# Reading an antibody interface on a Gcp-like domain, swap by swap

## The surface the binder covers

The binder covers a surface with two characters: a greasy face built from helices, and beside it a polar loop carrying both positive and negative charges. The target is the Gcp-like domain-containing protein from Candidatus Levybacteria, and the sequence used may be one domain of it. The binder is an antibody Fv, with a heavy chain (HC) and a light chain (LC). Binding labels here rest on calculations over the interfaces of predicted structures, and nothing was measured.

Target sequence: MVRLTIDTTDSAQVMVGLCIDEKEDKIVQDVERGNSQKVLLLIDTLLKQNRLHPTEIDEVEVNSGPGSFTGIKVGVSLANALGFALNVPVNGGISAKPKYE

Starting binder: VH: EVQLQESGPSLVKPSQTLSLTCSVTGDSVSLGAQSWIRKFPGNKLEYMGYIRKRGKTNYHPSLKSRISITRDTSKNQYYLQLNSVTTEDTATYYCASLTDIVWGAGTTVTVSS VL: DIVLTQSPATLSVTPGDSVSLSCRASQSVFFMLHWYQQKSHESPRLLIKYISERDSGIPSRFSGSGSGTDFTLSINSVETEDFGMYFCQQALSRLITFGGGTKLEIK

Predicted structure:
Amino acid sequence: MVRLTIDTTDSAQVMVGLCIDEKEDKIVQDVERGNSQKVLLLIDTLLKQNRLHPTEIDEVEVNSGPGSFTGIKVGVSLANALGFALNVPVNGGISAKPKYE
Amino acid sequence: EVQLQESGPSLVKPSQTLSLTCSVTGDSVSLGAQSWIRKFPGNKLEYMGYIRKRGKTNYHPSLKSRISITRDTSKNQYYLQLNSVTTEDTATYYCASLTDIVWGAGTTVTVSS
Amino acid sequence: DIVLTQSPATLSVTPGDSVSLSCRASQSVFFMLHWYQQKSHESPRLLIKYISERDSGIPSRFSGSGSGTDFTLSINSVETEDFGMYFCQQALSRLITFGGGTKLEIK
């Protein structure tokens, strides 16, 4: 079981995490201006640190809010894109929906 | 630095099994996803399949009945077997690390009588 | 399966020209599109990962752009060492696929 976690709800930082058979690893990075490319590169870094390829991800979890409006859009959009392309659940379903409030 | 080197026969007869070995060397032996790719005459690339870090395999549907990708972690090697070859399997075969995005030098295999 | 269609199949240019190579996916591959260069008698070399991120050591004359289904590799001021084959690859499908390639050759 490989679970990717994404949390972009905080306007000051991005968190990406992996849970591999109950073992967790994560990256937290301060951000000046969040975007999908930066989050994707953090995910790539985390996978490489764990000797994994994206095709080994079994599920995605994303913090859908509440929090930063722009941050939530970035994280949820990226998580849903990965879930579709990998054909894996996002937050236990087909896709995540943002919670702005 | 991770390096990959293919080895095996350069000539195989039709209906036989093609068997290739990929030897992995370097600072750290990768236990990540490992794959085989081939390049046909005419420069078309085909991703044949891979073995995941956790041991499951994924194969190209057209090869699924004839292909086997395995590994031996004690020897830092992984293997391709392609059964019942025909002249259409003539190609340059590469092993590649999916996680390190590193390719071997390739080995040319000709299938002919 | 995700099919990647590259065009043109062959592009004949003079050194110093700037060129664009196209890769179109049959469905969205989002960010997981990569570009490789393969010269004669060499292994493929990663140029661009994740649409636009140059791999280490790749000259700045190479750039990638696009989104969703339509992607472009641009080479500004082609040099003689750039002639060869260029492939796009999608990496998110559990069946990983390559485009048919574009041959960049001297005019």

Residues are numbered sequentially along each chain shown.

In the starting model, the HC sat over the target's loop from R51 to D58. HC R52 lay against target E56, HC R54 paired with D58, and HC D100 formed a salt bridge with R51. HC K53 bonded to the backbone of N50 through its side chain and to E56 through its own backbone. The LC leaned on the helices: LC F30 touched target A81 and F84, LC F31 touched L40 and L78, and LC L92 touched A85 and L86.

## CDR-L1 and the heavy-chain loops around R51

The first candidate carried LC M32Q, in CDR-L1. The calculation saw essentially no change, and the starting design stayed the running best. M32 had rested on target P54; Q32 kept that contact and added a hydrogen bond to H53. The model also lost the packing of HC K53 on R51 and L52, which may have offset the new bond.

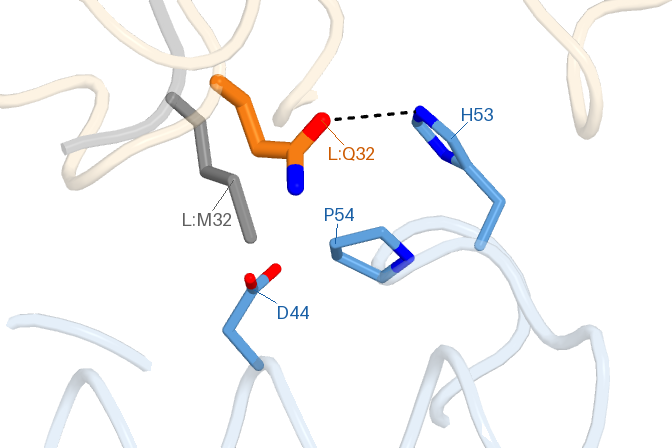
LC M32Q near target residues D44, H53 and P54, with the old side chain in gray, the new one in orange and the target's residues in blue. Here and below, any dashes link polar atoms that lie close in one sampled model; the text follows the consensus of the predictions, so the two can differ.

The next candidate was HC T99E, in CDR-H3. Predicted affinity was lower, so the swap was dropped. T99 had packed against target R51, L52 and H53. An acid near R51 might look attractive on paper, but the model gave E99 no reliable placement, so the contacts don't explain the loss.

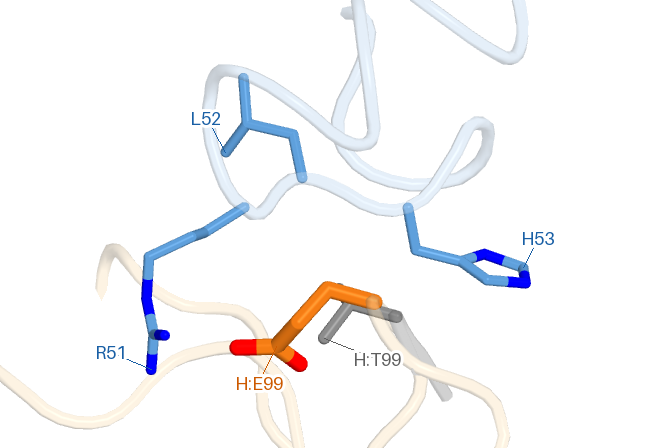
HC T99E beside target residues R51, L52 and H53.

HC D100Y changed the neighboring CDR-H3 residue. It was disfavored by the calculation and was not kept. D100 had formed a salt bridge with target R51, which an uncharged tyrosine cannot do. That loss may have contributed, but Y100 was not placed with confidence.

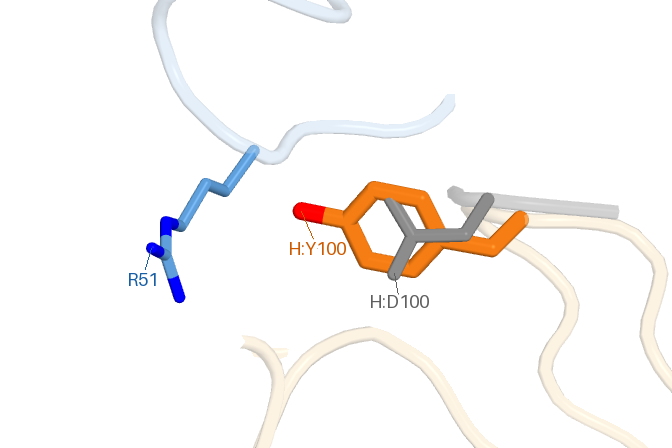
HC D100Y facing target residue R51.

LC F31L came next, in CDR-L1. The predicted effect was neutral, and the running best stood. F31 had packed on target L40 and L78; L31 stayed on L40 and reached S36 and Q37 instead of L78. One greasy side chain replaced another, which probably explains the small difference.

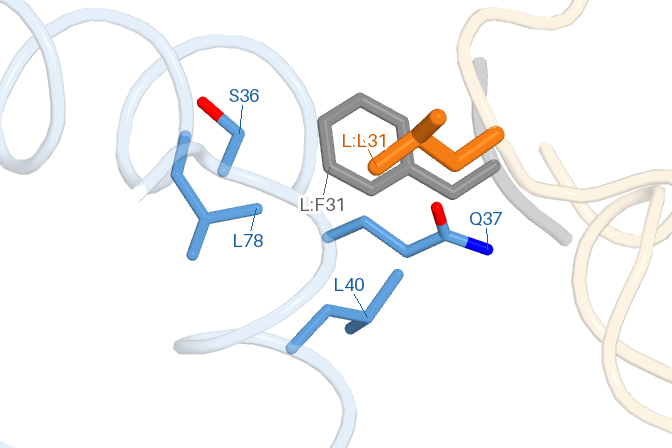
LC F31L with target residues S36, Q37, L40 and L78.

Another candidate joined HC K53A + T99M, spanning CDR-H2 and CDR-H3. The pair was expected to hurt binding, and it was set aside. K53A removed the side chain that had bonded to the backbone of target N50, while T99M put a larger, greasier residue over R51, L52 and H53. Neither new residue was placed reliably, and the pair cannot say which swap did the harm.

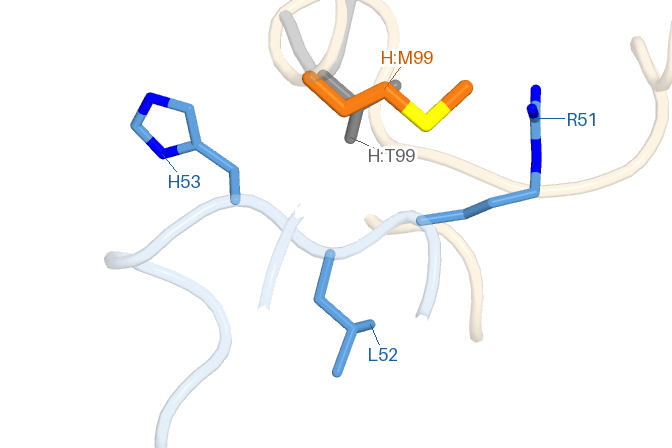
HC T99M near target residues R51, L52 and H53.

LC F31L + M32E then altered two adjacent CDR-L1 positions. By the model, this candidate was about as likely to bind as the running best, which remained unchanged. L31 packed on target L40 and D44. E32 kept touching P54 but brought its negative charge close to D44, a repulsion that was perhaps too weak to matter, or was offset elsewhere.

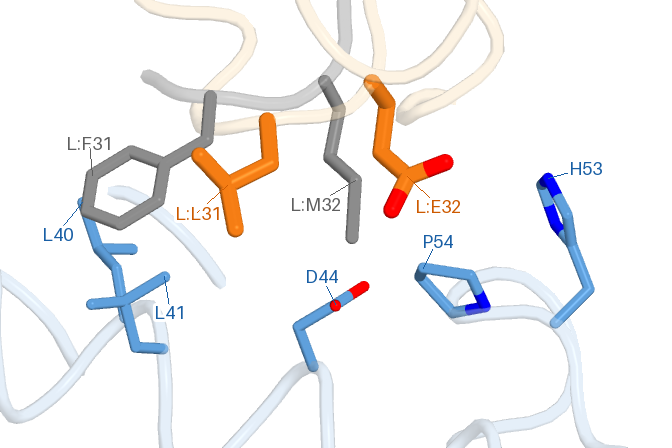
LC F31L + M32E with target residues L40, L41, D44, H53 and P54.

## Across the acidic loop and the helical face

The following candidate combined HC R54D in CDR-H2 with LC L92I in CDR-L3. The predicted effect was positive, and both swaps entered the running best. HC R54 had paired with target D58 and packed on V2; D54 gave that up and only grazed E56. LC I92 stayed loosely against L82, A85 and L86. Losing a salt bridge does not explain a gain, and the two swaps were not separated.

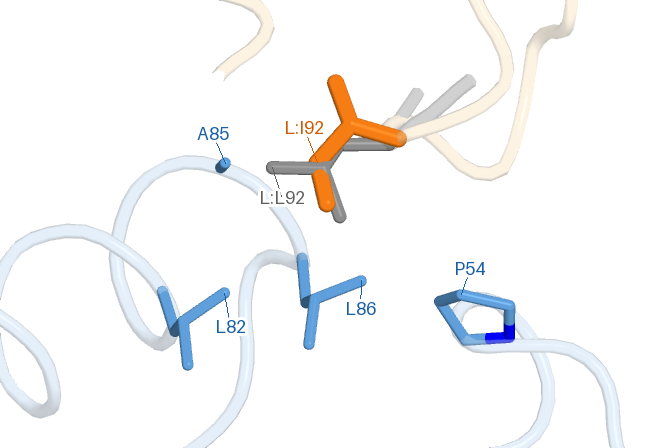
LC L92I near target residues P54, L82, A85 and L86.

LC F30H was tried on that new background. Predicted affinity was lower, and F30 was retained. In the running best, F30 packed on target L40, A81 and L82; H30 held on to A81 alone. Histidine is smaller and more polar than phenylalanine, so it likely suits this greasy patch less well.

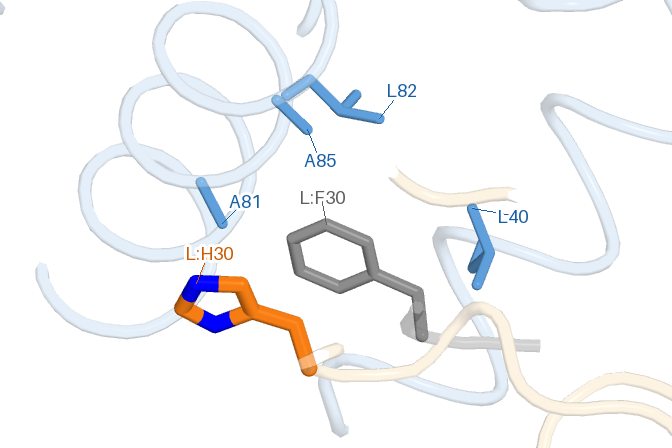
LC F30H with target residues L40, A81, L82 and A85.

HC Y50N + D100R paired a CDR-H2 swap with one in CDR-H3. The calculation called it a draw, so the running best did not move. Y50 had only grazed target T55, and N50 made no steady contact. R100 replaced the salt bridge to R51 with two like charges side by side. That this cost nothing overall is unexplained, and it warns against blaming the D100Y result on the lost bridge alone.

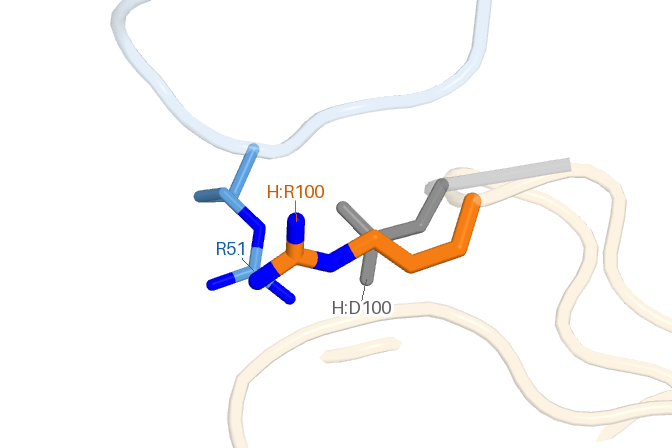
HC D100R facing target residue R51.

HC L31S followed, in CDR-H1. It was favored by the calculation and was carried forward. The backbone of residue 31 bonded to target R51 both before and after, so that contact cannot account for the gain. Leucine's side chain had no listed contact, and a small polar serine may simply sit more comfortably beside a charged, watery loop.

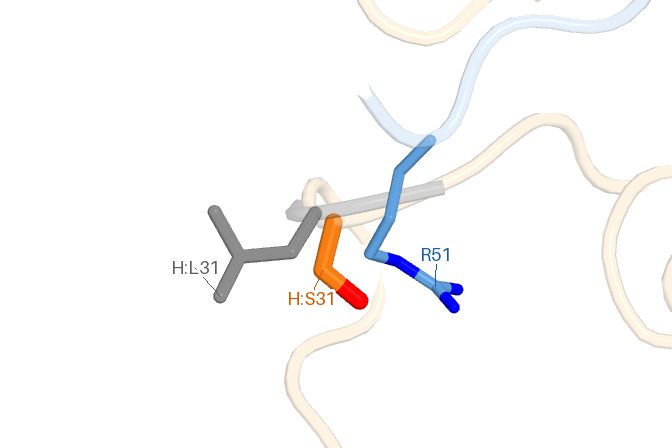
HC L31S beside target residue R51.

LC Q27R + I92V changed CDR-L1 and CDR-L3 together. The pair was less likely to bind, by the model, and was left out. Q27 had packed on target F84, whereas R27 found no steady contact; V92 still touched A85, as I92 had. The whole pose shifted and HC R52 lost its bond to the backbone of E56, so the loss cannot be pinned on either swap.

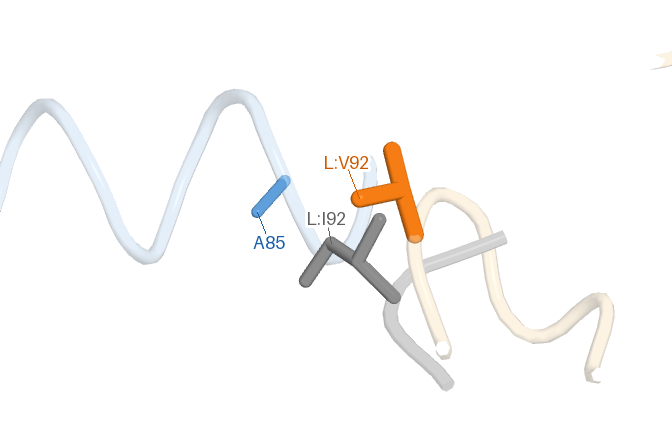
LC I92V near target residue A85.

## CDR-H2 and its neighbors, from H53 to D58

HC K56Y + L98Y put a tyrosine in CDR-H2 and another in CDR-H3. The predicted effect was strongly negative, and the running best stayed as it was. K56 had barely met target M1, while L98 had packed on H53. Neither tyrosine was placed with confidence, so the contacts give no reason and the blame stays shared.

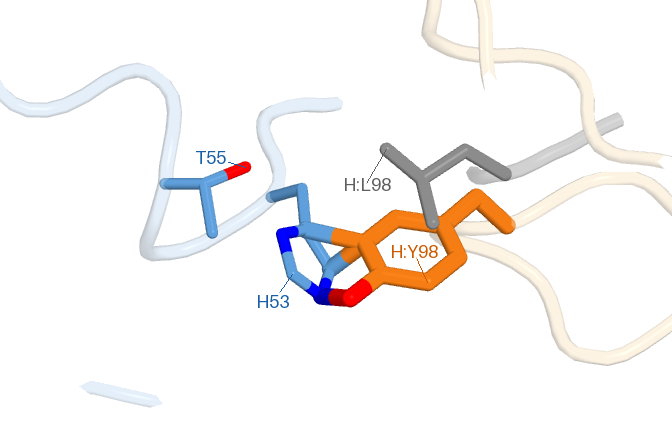
HC L98Y with target residues H53 and T55.

LC M32Q + I92L revisited two light-chain positions, the second returning to its starting residue. Predicted affinity was lower, and neither swap was kept. Q32 held target P54 but not H53, and L92 still packed on A85. M32Q alone had been neutral on the starting design, which casts some suspicion on I92L, but the contacts show no clear cause.

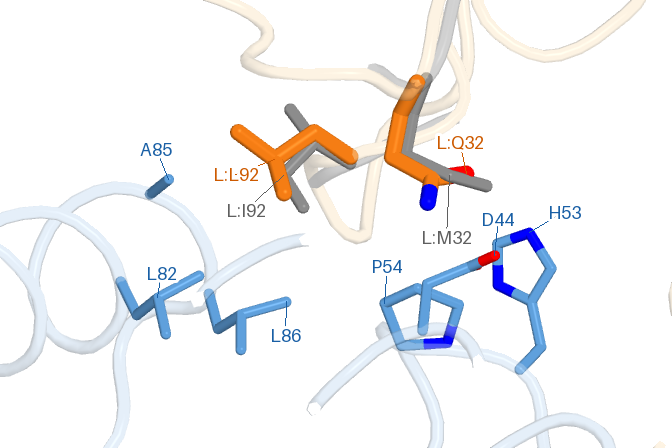
LC M32Q + I92L near target residues D44, H53, P54, L82, A85 and L86.

HC R52I + T99K came next, in CDR-H2 and CDR-H3. The calculation disfavored it by a wide margin, and it was rejected. R52 had held target E56 by packing and a bond to its backbone, and had formed a salt bridge with D58. Isoleucine cannot replace that charge, while K99 brought a positive charge toward R51. Both are plausible faults, but neither new side chain had a trustworthy position.

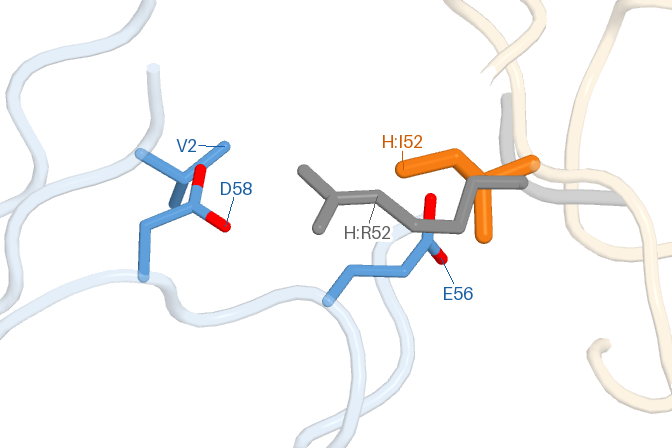
HC R52I with target residues V2, E56 and D58.

HC A33R + Y50E placed two charged residues in CDR-H1 and CDR-H2. Binding was expected to suffer badly, and the running best was retained. A33 had only brushed target E56, and Y50 had hydrogen-bonded to T55. The new residues were not reliably placed, and the pair alone could not show which one mattered.

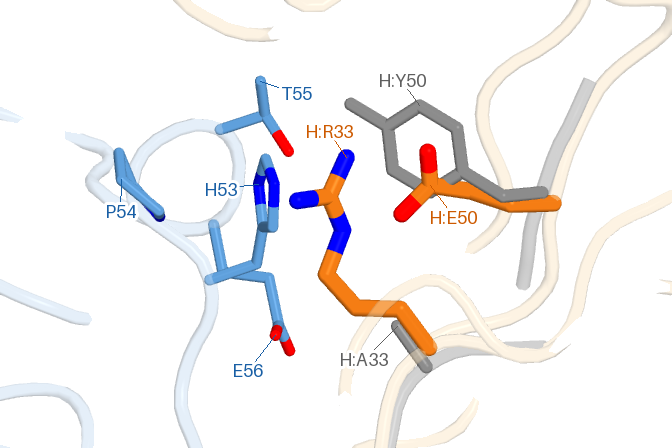
HC A33R + Y50E near target residues H53, P54, T55 and E56.

HC Y50E was then tested by itself. Predicted affinity was again much lower, so this swap alone was enough for a large loss. E50 still hydrogen-bonded to target T55, but LC F30 lost L82 and LC R94 lost its salt bridge with D58. An added negative charge probably sits poorly in a neighborhood that already holds E56 and D58.

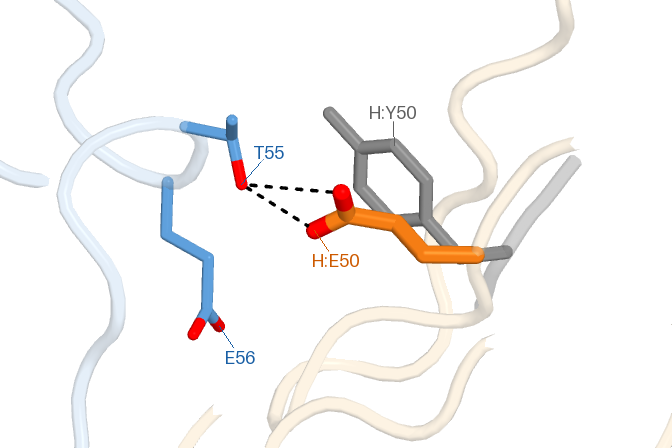
HC Y50E with target residues T55 and E56.

LC M32Q + R94K joined CDR-L1 and CDR-L3. The model judged this candidate more likely to bind, and both swaps entered the running best. Q32 kept its packing on target P54. R94 had bonded to the backbone of T55 and I57 and paired with D58, yet K94 only skimmed T55, L86, N87 and V88. Fewer contacts do not explain a better result, and the credit cannot be divided.

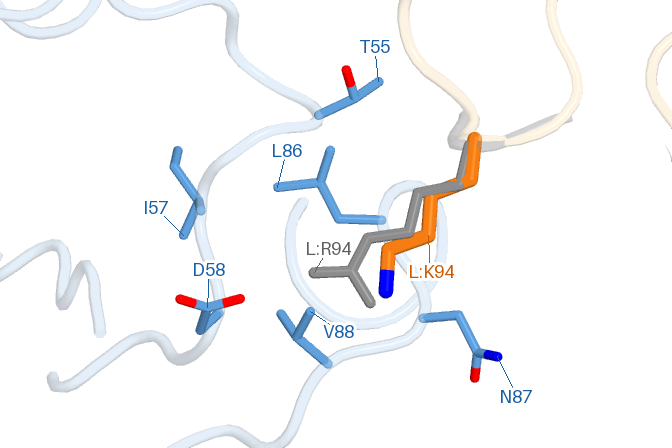
LC R94K near target residues T55, I57, D58, L86, N87 and V88.

HC R52V returned to CDR-H2. It was strongly disfavored by the calculation, and R52 stayed. V52 still packed on target E56 but lost the bond to its backbone and the salt bridge with D58. HC K56 picked up a salt bridge with D58, evidently without making up the difference. Losing the positive charge and hydrogen bonding of arginine is the likely reason.

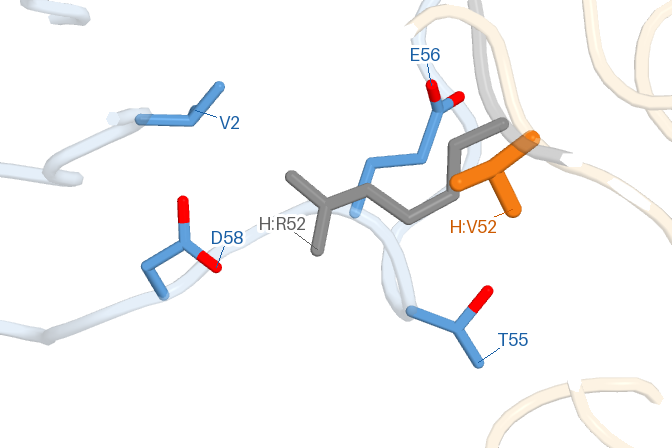
HC R52V with target residues V2, T55, E56 and D58.

## The complete interface

The overall best was therefore the candidate carrying HC L31S + R54D and LC M32Q + L92I + R94K. Its predicted affinity was far higher than that of the starting design, and its modelled interface was confident.

Final binder: VH: EVQLQESGPSLVKPSQTLSLTCSVTGDSVSSGAQSWIRKFPGNKLEYMGYIRKDGKTNYHPSLKSRISITRDTSKNQYYLQLNSVTTEDTATYYCASLTDIVWGAGTTVTVSS VL: DIVLTQSPATLSVTPGDSVSLSCRASQSVFFQLHWYQQKSHESPRLLIKYISERDSGIPSRFSGSGSGTDFTLSINSVETEDFGMYFCQQAISKLITFGGGTKLEIK

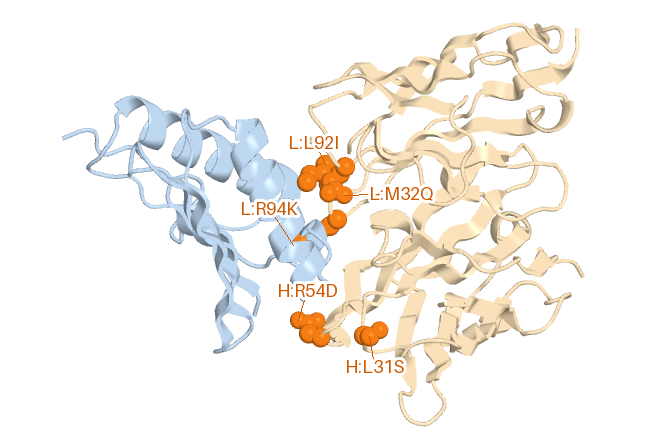
The whole final complex, with the target in pale blue, the binder in pale orange and the side chains that differ from the start as orange spheres.

## What this target wants from a binder

The predictions favor a heavy chain that meets the R51–D58 loop with matched polar chemistry. HC position 52 is the clearest case: it wants arginine, positive and able to hydrogen-bond, against E56 and D58, and valine alone was very costly. HC position 50 suits tyrosine and should not be acidic; asparagine was tolerated, though only alongside D100R. At HC 99, small, neutral threonine beat glutamate outright, and methionine and lysine appeared only in losing pairs. Aspartate at HC 100 is a sensible partner for R51, but the mixed results there leave its importance open. Serine was preferred to leucine at HC 31.

The light chain should offer greasy side chains to the helices. LC 30 favors phenylalanine over histidine against L40, A81 and L82, while LC 31 accepted phenylalanine or leucine. Isoleucine at LC 92 is the residue to keep, with the caution that every swap there came with another. LC 32 tolerated changes in polarity, and lysine at LC 94 was favored only together with M32Q.

Above all, the predictions advise against giving up the arginine at HC 52 or placing an acid at HC 50. Contact counting has limits too: R54D and R94K each gave up a salt bridge with D58 inside a favored pair, so a lost contact is a reason to test a swap, not a verdict on it.